Substitutions at an antibody interface with a bacterial response regulator

The target is a response regulator transcription factor from Micrococcales, and the binder is an antibody Fv with a heavy chain (HC) and a light chain (LC), each numbered sequentially from its first residue.

Target sequence: MRRGGEASRLIGVVGDPDAALAELTSRERQVLDLLAEGLSNGQIAQRLYISTKTASVHVSAILRKLGVASRTEAAVLATRQVA

Starting design, HC and LC: VH: QVQLQESGPGLVKPSQTLSLTCSFSGFSFSSSDEEIGWIRQPSGKGLEWLAHISSNGETYYNPSLKSRLTISKDTSKNQVSLKITSVTAADTAVYFCARSDDRYGGLTDWGQGTLVTVSS VL: DIQMTQSTSSLSASVGDRVTITCRASQDIDKILSWYQQKPGKAVKLLIYYTDYLQSGVPSRFSGSGSGTDYTLTISSLQQEDFATYFCLQTFSDLYTFGQGTKLEIK

Computed backbone of the complex, before any changes:
């Protein structure tokens, strides 16, 4: 009787940022870590051998999943988990 | 309300150049995250991406067609244009323009499409 | 050159059915995949972006899932207006590629 419902994600419905961090894929975590180091989307793209456009999509998706409005807020969440 | 509208010649003879224009409104096409591109669909077939241009002027082309394609923009007229040289019957299709924003990773707004027939 | 494969070209279903449409990429596309609905006489409509984010105005019976190379679109309870052709698109590369499309027909 354990069935996960398929639910669409809505902007602004993400509650707990620690739970959202745990839901990031390995690639999304790589992007978040580079973002937290202060790299631009172009620098992230260069580091990961992807286009700047693809880096932008990843950054946008991470911000939405974390429920934050800015790269700075995302970076704070990422560094908080290291401690 | 974002709107895109294609215009084109309807009928083009083989070996000529096909010129298409996408007129848009409801956004300024000024953010580096924005692109406008072209997609075509031959009758009864799938969608084929052709090209896109970013607001900063960077262009990307389908490599199977790249030597025949030129995409350009005129921001003062809110227009993006595509030229396809040396057309054949294989270029007969409905042509769409569409807007994307890098933040969404998709083609968020589409025109209705315009039919272009290549025939003698 | 990333190829996108929709192995089912057409699919018959009835109103109320749960329908799943699949899309496979020739390489990992990092979830940068979107789904589109095409009906005759109407503009093509974005349904789902980044694998599972629902576009504004799209009914919640539409959902997406997947990772790596394998992606799905699900319609949980098919409605009359959902009979259309569905395309996936990868934009992970600067060179965009559509799947061949899946036509969803009334049974």
């Amino acid at each position: 009787m354990r069935r996960g419902g398929e639910a669409s994600r809505l902007i602004g419905v993400v509650g707990d940022p620690d739970a959202a961090l745990a839901e990031l894929t390995s690639r999304e975590r790589q992007v978040l870590d580079l973002l937290a180091e202060g790299l631009s989307n172009g620098q992230i793209a260069q580091r990961l051998y992807i286009s700047t456009k693809t880096a932008s999509v990843h950054v946008s998706a991470i911000l939405r999943k974390l429920g934050v409005a800015s790269r700075t807020e995302a970076a704070v969440l990422a560094t908080r988990q290291v401690a | 309300q974002v709107q895109l509208q294609e215009s084109g010649p309807g009928l083009v003879k083989p070996s000529q150049t096909l010129s298409l224009t996408c007129s848009f409104s409801g956004f300024s096409f000024s953010s580096s995250d924005e692109e406008i591109g072209w997609i075509r669909q031959p009758s009864g077939k799938g969608l084929e991406w052709l090209a896109h241009i970013s607001s900063n002027g960077e262009t990307y082309y389908n490599p199977s067609l790249k030597s025949r394609l030129t995409i350009s923009k005129d921001t003062s007229k809110n227009q993006v244009s595509l030229k396809i040289t040396s057309v054949t019957a294989a270029d007969t299709a409905v042509y769409f323009c569409a807007r994307s924003d890098d933040r969404y990773g998709g083609l968020t707004d589409w025109g209705q499409g315009t039919l272009v027939t290549v025939s003698s | 050159d990333i190829q996108m494969t929709q192995s089912t070209s057409s699919l018959s279903a009835s109103v109320g059915d749960r329908v799943t449409i699949t899309c496979r990429a020739s390489q990992d596309i990092d979830k940068i995949l979107s789904w589109y609905q095409q009906k005759p006489g109407k503009a093509v409509k974005l349904l789902i972006y980044y694998t599972d984010y629902l576009q504004s105005g799209v009914p919640s019976r539409f959902s997406g899932s997947g990772s790596g190379t394998d992606y799905t679109l699900t319609i949980s309870s098919l409605q009359q207006e959902d009979f259309a052709t569905y395309f996936c698109l990868q934009t992970f590369s600067d060179l965009y590629t559509f799947g061949q499309g899946t036509k969803l027909e009334i049974k």

All structures and outcomes below are computational predictions, not measurements, so experiments could show different binding.

1. What happens when LC I32E and LC Y53W are made together in the starting design, the first baseline? LC I32, in CDR-L1, packs on target T54, V57 and H58. LC Y53, in CDR-L2, hydrogen-bonds to the backbone of target A61 and packs on R64 and K65. The first substitution puts a charge where there was a greasy side chain; the second exchanges one aromatic ring for a larger one.

Result: by the score, this design is far inferior, and the baseline stays. The model finds no placement it trusts, so there are no new contacts to read. One likely factor is that glutamate's charge is poorly suited to the hydrophobic contact with V57, but the pair was tested together and the blame can't be divided.

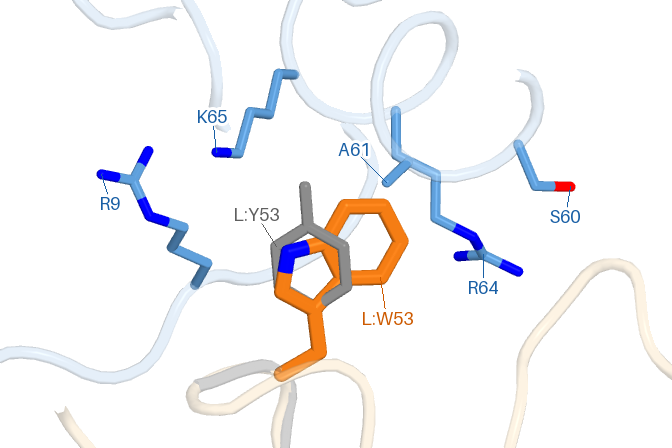
LC Y53W laid onto the earlier design's pose, with the old side chain gray, the new one orange and target residues R9, S60, A61, R64 and K65 blue. Each close-up shows one of several predicted models, with close polar atoms joined by dashes; some don't hold up in repeat predictions, and the text doesn't count them.

2. Can the heavy chain do without its acid at position 35? The substitution is HC E35P, alone. HC E35 sits in CDR-H1, where it packs on target K53 and forms a salt bridge with it. Proline is smaller, uncharged and rigid.

Result: far inferior by the score, so HC E35 remains in the baseline. Again no trustworthy placement emerges. Because this is a single substitution, the loss belongs to it, and the likely reason is that proline has no charge to pair with the lysine.

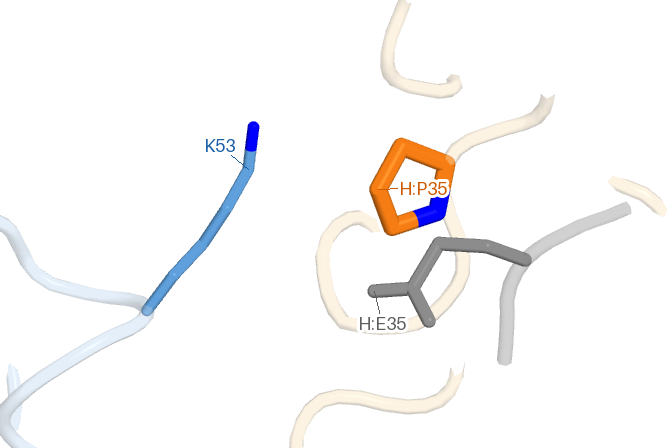
HC E35P beside target K53.

3. What if that acid is kept but shortened, while a hydroxyl is removed on the light chain? The design joins HC E35D + LC Y53F. HC E35 still has its packing and salt bridge with target K53. LC Y53 still bonds to the backbone of A61 and packs on R64 and K65.

Result: this one is superior by the score, and both substitutions are carried forward as the new baseline. HC D35 keeps the packing and the salt bridge with K53. LC F53 packs on R64 but gives up the hydrogen bond to A61 and the contact with K65, while HC D102 gains packing on V57. Aspartate preserves the charge that K53 seems to call for; which substitution brings the gain is not known.

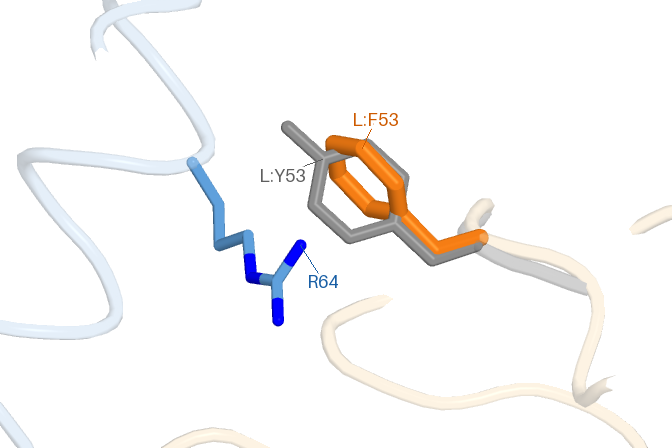
LC Y53F beside target R64, with the old binder laid onto the new pose.

4. Would a large aromatic side chain serve better than a small acid in CDR-L1? Here LC D30W is joined by HC Y60E. LC D30 forms a salt bridge with target R27, hydrogen-bonds to T25 and packs on R27 and E28, although its charge sits close to the like charge of E28. HC Y60, in CDR-H2, packs on K53.

Result: the baseline holds, since the new design is inferior by the score. LC W30 packs on R27, E28, V31 and H58, and HC H52 and HC S100 both pick up contacts with K53. HC E60, however, only grazes S51. Losing the negative charge beside R27 may cost more than the added packing returns, though HC Y60E could share the responsibility.

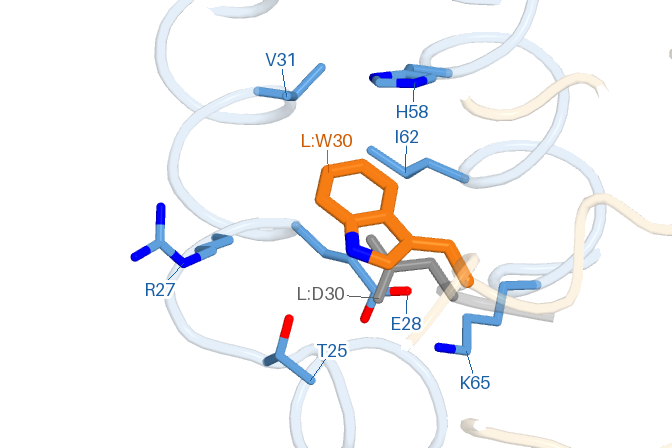
LC D30W among target residues T25, R27, E28, V31, H58, I62 and K65.

5. How much does the aromatic ring at LC F92 matter? LC F92I is made together with HC D33N. LC F92, in CDR-L3, packs on target R27 and H58, and its backbone hydrogen-bonds to H58. HC D33, in CDR-H1, lies at the edge of the interface, just within reach of K53 and S56.

Result: a far inferior design by the score; neither substitution is kept. LC I92 retains only a backbone hydrogen bond, now to T54, and its side chain no longer packs on R27 or H58. HC N33 stays as marginal as the aspartate was. The missing ring is a plausible cause, but HC D33N also removes a charge near K53, so the two remain entangled.

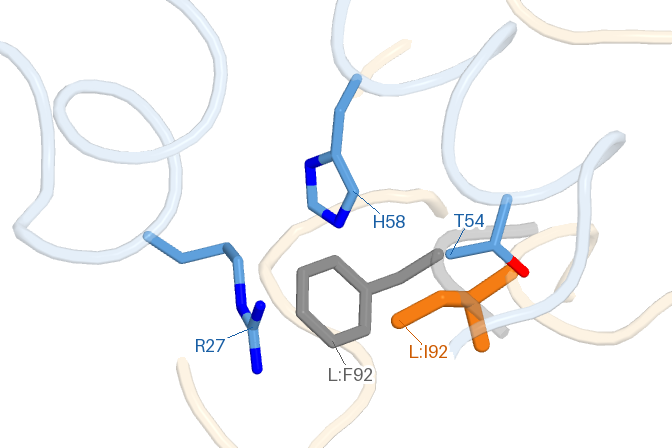
LC F92I beside target R27, T54 and H58.

6. Is LC Y50 valued for its polar group alone, or for its ring as well? LC Y50Q tests this by itself, keeping a polar side chain but dropping the aromatic one. In CDR-L2, LC Y50 hydrogen-bonds to the backbone of target V57 and packs on S60, A61 and R64.

Result: by the score the glutamine design is far inferior, and LC Y50 stays. The model settles on no reliable placement. With nothing else changed, the loss is due to this substitution, and it suggests that polarity without the ring is not enough here.

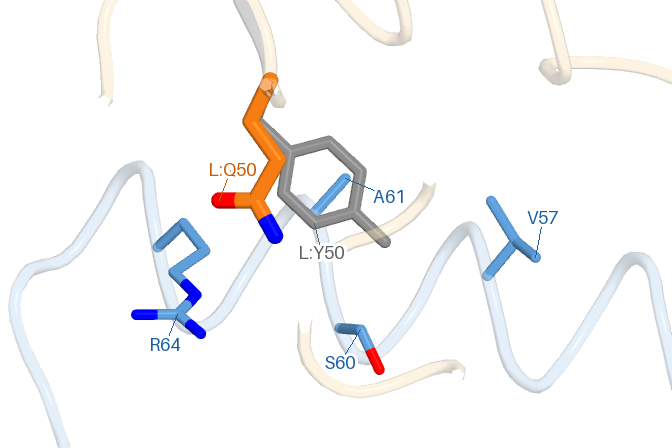
LC Y50Q laid onto the earlier design's pose, near target V57, S60, A61 and R64.

7. What if the two neighboring tyrosines both shrink? The design carries LC Y49H + LC Y50G. LC Y49, a framework residue, packs on target R64. LC Y50 has the contacts just described, with V57, S60, A61 and R64.

Result: the baseline is unchanged, because this design is far inferior by the score. No dependable pose is left to examine. Glycine has no side chain with which to replace tyrosine's packing, a likely part of the loss; what LC Y49H contributes can't be separated.

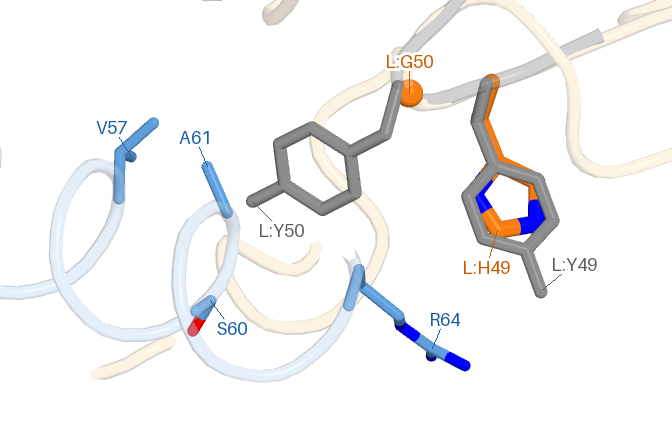
LC Y49H and LC Y50G laid onto the earlier design's pose, near target V57, S60, A61 and R64.

8. Could a still larger ring take the place of LC Y50? LC Y50W is combined with HC D35Y. LC Y50 bonds to the backbone of target V57 and packs on S60, A61 and R64, while HC D35 packs on K53 and holds a salt bridge with it.

Result: far inferior by the score, with both original residues retained. The model offers no confident arrangement. HC Y35 has no charge to pair with K53, which probably hurts, but whether tryptophan at LC 50 would be acceptable alone is left open.

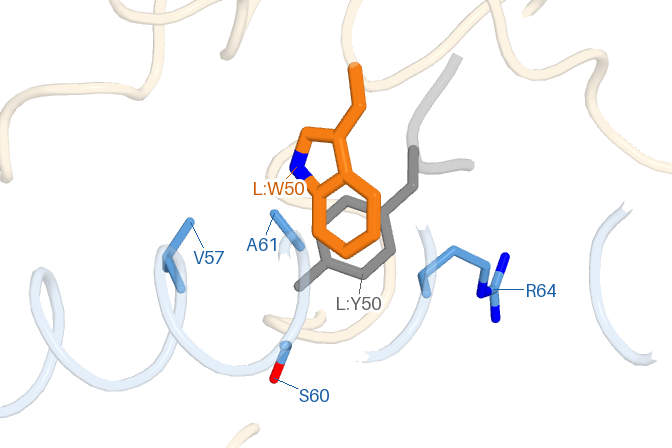
LC Y50W near target V57, S60, A61 and R64.

9. Does it help to reverse a charge in CDR-H3 next to a target arginine? HC R103E is paired with LC K31Y. HC R103 touches target R64 through a backbone hydrogen bond. LC K31, in CDR-L1, only brushes K65, a residue of like charge.

Result: the score puts this design level with the baseline, which is kept as it was. HC E103 retains the backbone bond and adds a salt bridge with R64; LC Y31 packs on R2 and T25, and LC D30 gains a hydrogen bond to H58. These contacts look favorable, yet they don't explain the absence of a gain.

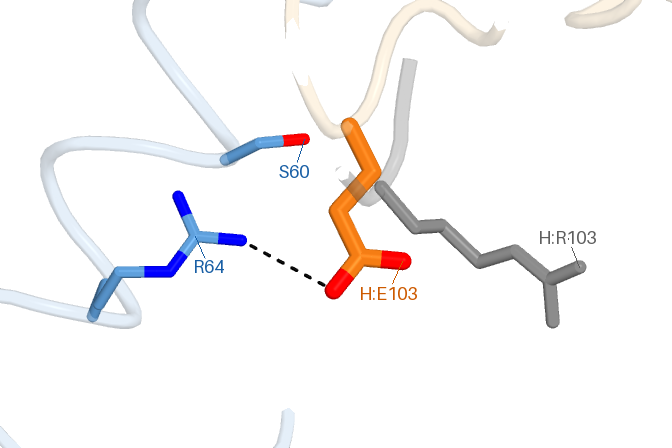
HC R103E beside target S60 and R64.

10. What does one more carbon do to the acid at LC 30? The substitution is LC D30E, alone. LC D30 has its salt bridge with target R27, its hydrogen bond to T25 and its packing on R27 and E28, with the like charge of E28 close by.

Result: superior by the score, so LC E30 joins the baseline. The modelled contacts are fewer: glutamate packs on E28 and still sits near its like charge, with no salt bridge to R27 in this pose. The negative charge is preserved in a longer side chain, but the contacts themselves don't account for the improvement.

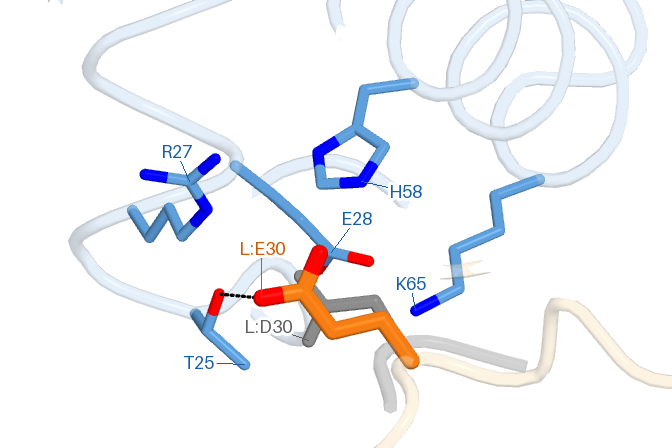
LC D30E among target residues T25, R27, E28, H58 and K65.

11. Can an idle position in CDR-L2 be put to work? LC L54F is made with HC Y60Q. LC L54 has no steady contact with the target, and HC Y60 packs on target K53.

Result: the new design is superior by the score, and both substitutions enter the baseline. LC F54 now packs on R2, while HC Q60 merely skims S51. Around K53, HC H52 gains packing and HC S100 a hydrogen bond, as HC D102 loses its packing there; LC Y50 adds packing on V57. The new aromatic contact with R2 may help, though the pair shares the credit.

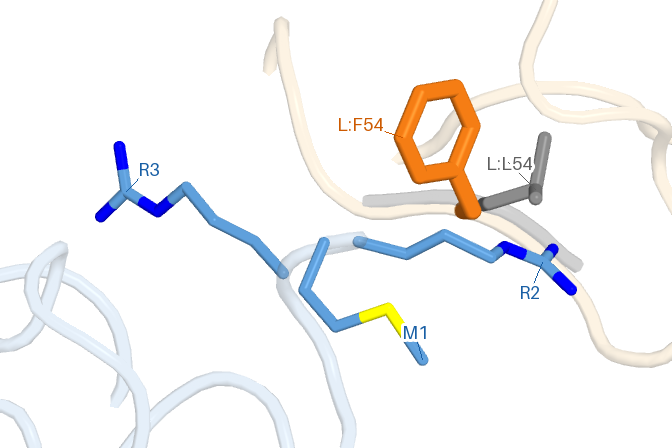
LC L54F beside target M1, R2 and R3.

12. Is LC D94 replaceable by a flexible hydrophobic side chain? LC D94M is tried alone. In CDR-L3, LC D94 hydrogen-bonds to target S51 and T54 and to the backbone of S51, and also packs on S51.

Result: by the score, far inferior; LC D94 stays. The pose shifts, and LC M94 makes only marginal contact with Q46, I50 and S51. HC D35 and HC H52 lose their packing on K53, and HC D102 loses its packing on V57. Methionine's side chain can't replace the aspartate's hydrogen bonds, which is the likely root of the loss.

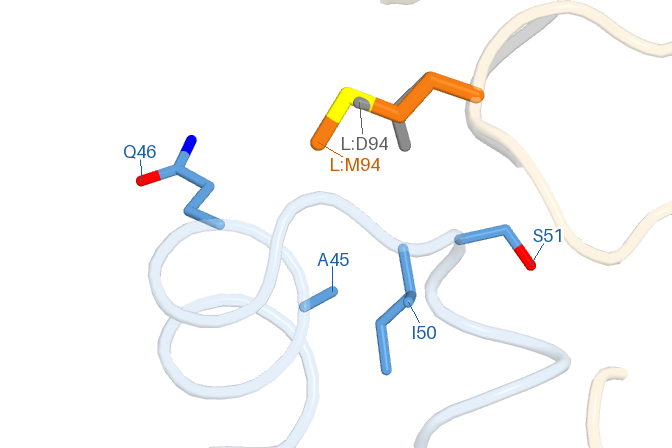
LC D94M near target A45, Q46, I50 and S51, with the old binder laid onto the new pose.

13. Does lengthening an acid work at LC 52 too? LC D52E comes with LC T91V. LC D52, in CDR-L2, forms a salt bridge with target R3. LC T91, in CDR-L3, only just reaches V57.

Result: inferior by the score, and the baseline stands. LC E52 drops the salt bridge with R3 and only approaches R2; LC V91 is as peripheral as the threonine was. Packing by HC H52 on K53 and by LC D94 on S51 also disappears. The lost salt bridge may contribute, but the two substitutions were not separated.

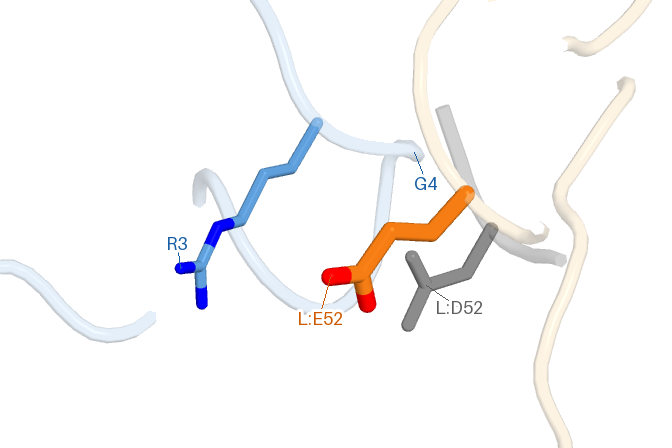
LC D52E beside target R3 and G4.

14. What does a hydroxyl add to the ring at LC 54? LC F54Y is a single substitution. LC F54 packs on target R2.

Result: level with the baseline by the score, so phenylalanine stays. LC Y54 packs on R2 and R3, with a backbone-to-backbone hydrogen bond to R3, and the backbone of LC P59 bonds to R2. Both side chains are aromatic, and that shared feature may be what counts.

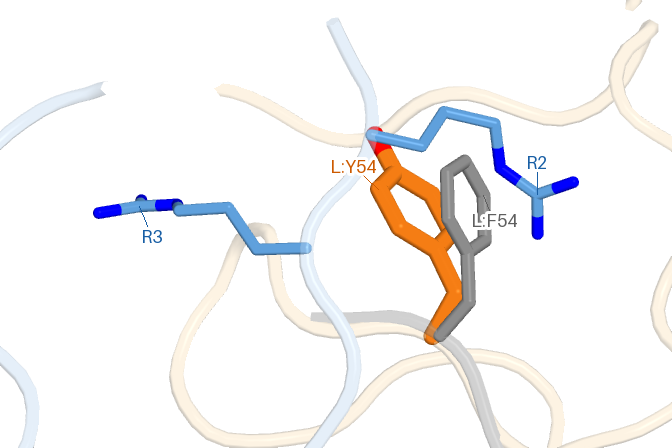
LC F54Y beside target R2 and R3.

15. How does this surface receive less negative, more positive side chains? The design combines LC E30H + LC Y50K. In the current baseline, LC E30 does form a salt bridge with target R27; it also packs on E28, despite the like charge, and its backbone bonds to K65. LC Y50 bonds to the backbone of V57 and packs on V57, S60, A61 and R64.

Result: far inferior by the score, and neither is adopted. No credible placement is found. Lysine would bring a positive charge toward R64, so repulsion is a reasonable suspicion, but the shares of the two changes are unknown.

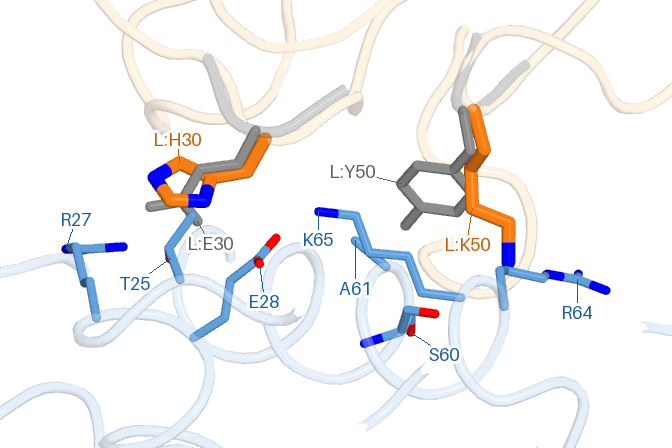
LC E30H and LC Y50K laid onto the earlier design's pose, among target T25, R27, E28, S60, A61, R64 and K65.

16. Can HC D102 give up its charge but stay polar? HC D102Q is joined by LC I32T. HC D102, in CDR-H3, forms a salt bridge with target K53, hydrogen-bonds to S56, packs on S56 and V57, and bonds to S60 through its backbone. LC I32 packs on V57, H58 and A61.

Result: the baseline remains, as the design is far inferior by the score. The pose moves. HC Q102 only packs on K53, and LC T32 only on V57. HC D35 and HC H52 lose their packing on K53, and HC S100 its hydrogen bond there, while LC E30 and LC Y50 both gain hydrogen bonds to H58, and LC Y50 another to E28. Neutral glutamine can't form the salt bridge, a probable contributor alongside the smaller LC T32.

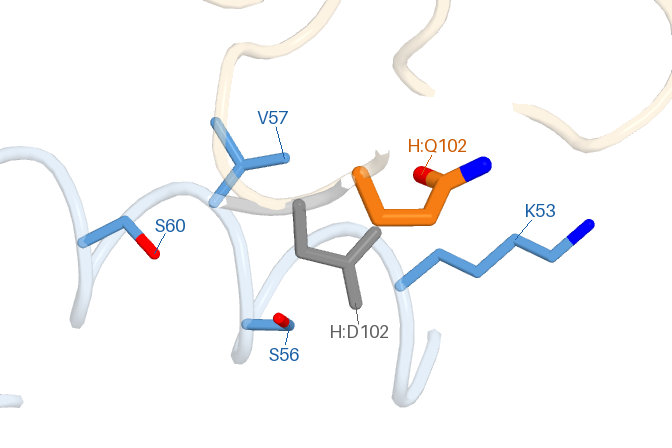
HC D102Q beside target K53, S56, V57 and S60.

17. What if two acids become hydrophobic at once? The substitutions are HC D102M + LC E30I. HC D102 has its salt bridge with target K53 and its contacts with S56, V57 and S60. LC E30 has its salt bridge with R27, its packing on E28 and its backbone bond to K65.

Result: far inferior by the score, with both acids retained. The model has no confidence in any pose. Two negative charges facing basic residues are gone, which likely explains much of the damage, though not how it divides.

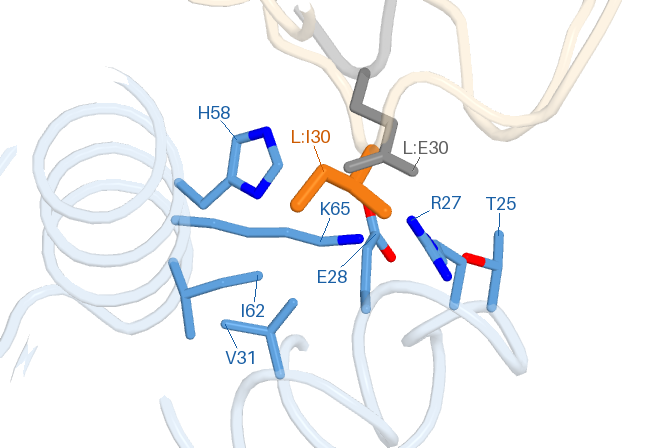
LC E30I among target residues T25, R27, E28, V31, H58, I62 and K65.

The best design overall is therefore the baseline set by the eleventh design. It carries HC E35D, HC Y60Q, LC D30E, LC Y53F and LC L54F, and is far superior to the starting design by the score.

Best design, HC and LC: VH: QVQLQESGPGLVKPSQTLSLTCSFSGFSFSSSDEDIGWIRQPSGKGLEWLAHISSNGETQYNPSLKSRLTISKDTSKNQVSLKITSVTAADTAVYFCARSDDRYGGLTDWGQGTLVTVSS VL: DIQMTQSTSSLSASVGDRVTITCRASQDIEKILSWYQQKPGKAVKLLIYYTDFFQSGVPSRFSGSGSGTDYTLTISSLQQEDFATYFCLQTFSDLYTFGQGTKLEIK

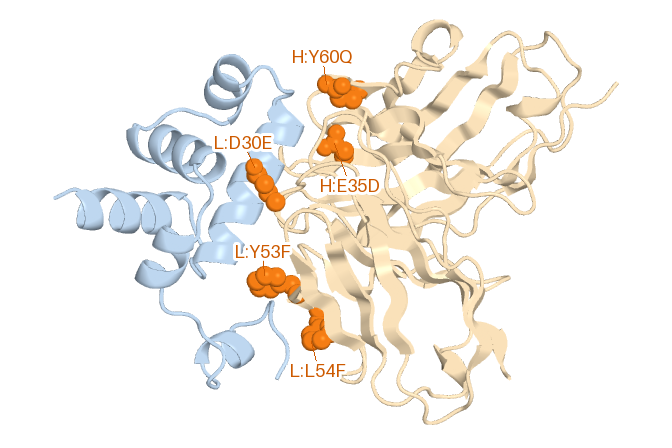
The whole complex, target pale blue and binder pale orange, with side chains that differ from the start shown as orange spheres.

What, then, does this target want from a binder? The predictions favor acids facing its basic residues. At HC 35, aspartate or glutamate can pair with target K53, and proline alone is ruinous. HC D102 also pairs with K53; its neutral replacements fail, though always with a partner change. At LC 30, near R27, glutamate outscores aspartate on its own, while tryptophan, histidine and isoleucine all fall short in combined designs.

They also favor keeping LC Y50, whose ring and hydrogen bond serve V57 and its neighbors: glutamine alone is far inferior, and no other replacement tried there succeeds, even if those came in pairs. LC D94 should stay polar, to hold S51 and T54. LC I32 appears to need a hydrophobic side chain against V57, and LC F92 an aromatic one against H58, but both lessons rest on paired substitutions.

Near the target's first residues, an aromatic side chain at LC 54 suits R2, with phenylalanine and tyrosine equivalent. LC D52, facing R3, is best left alone, with some doubt. Phenylalanine at LC 53 and glutamine at HC 60 are compatible with improvement, not proven causes of it. Above all, the predictions advise against removing negative charge near K53 and R27 and, more tentatively, against placing a lysine at LC 50, close to R64.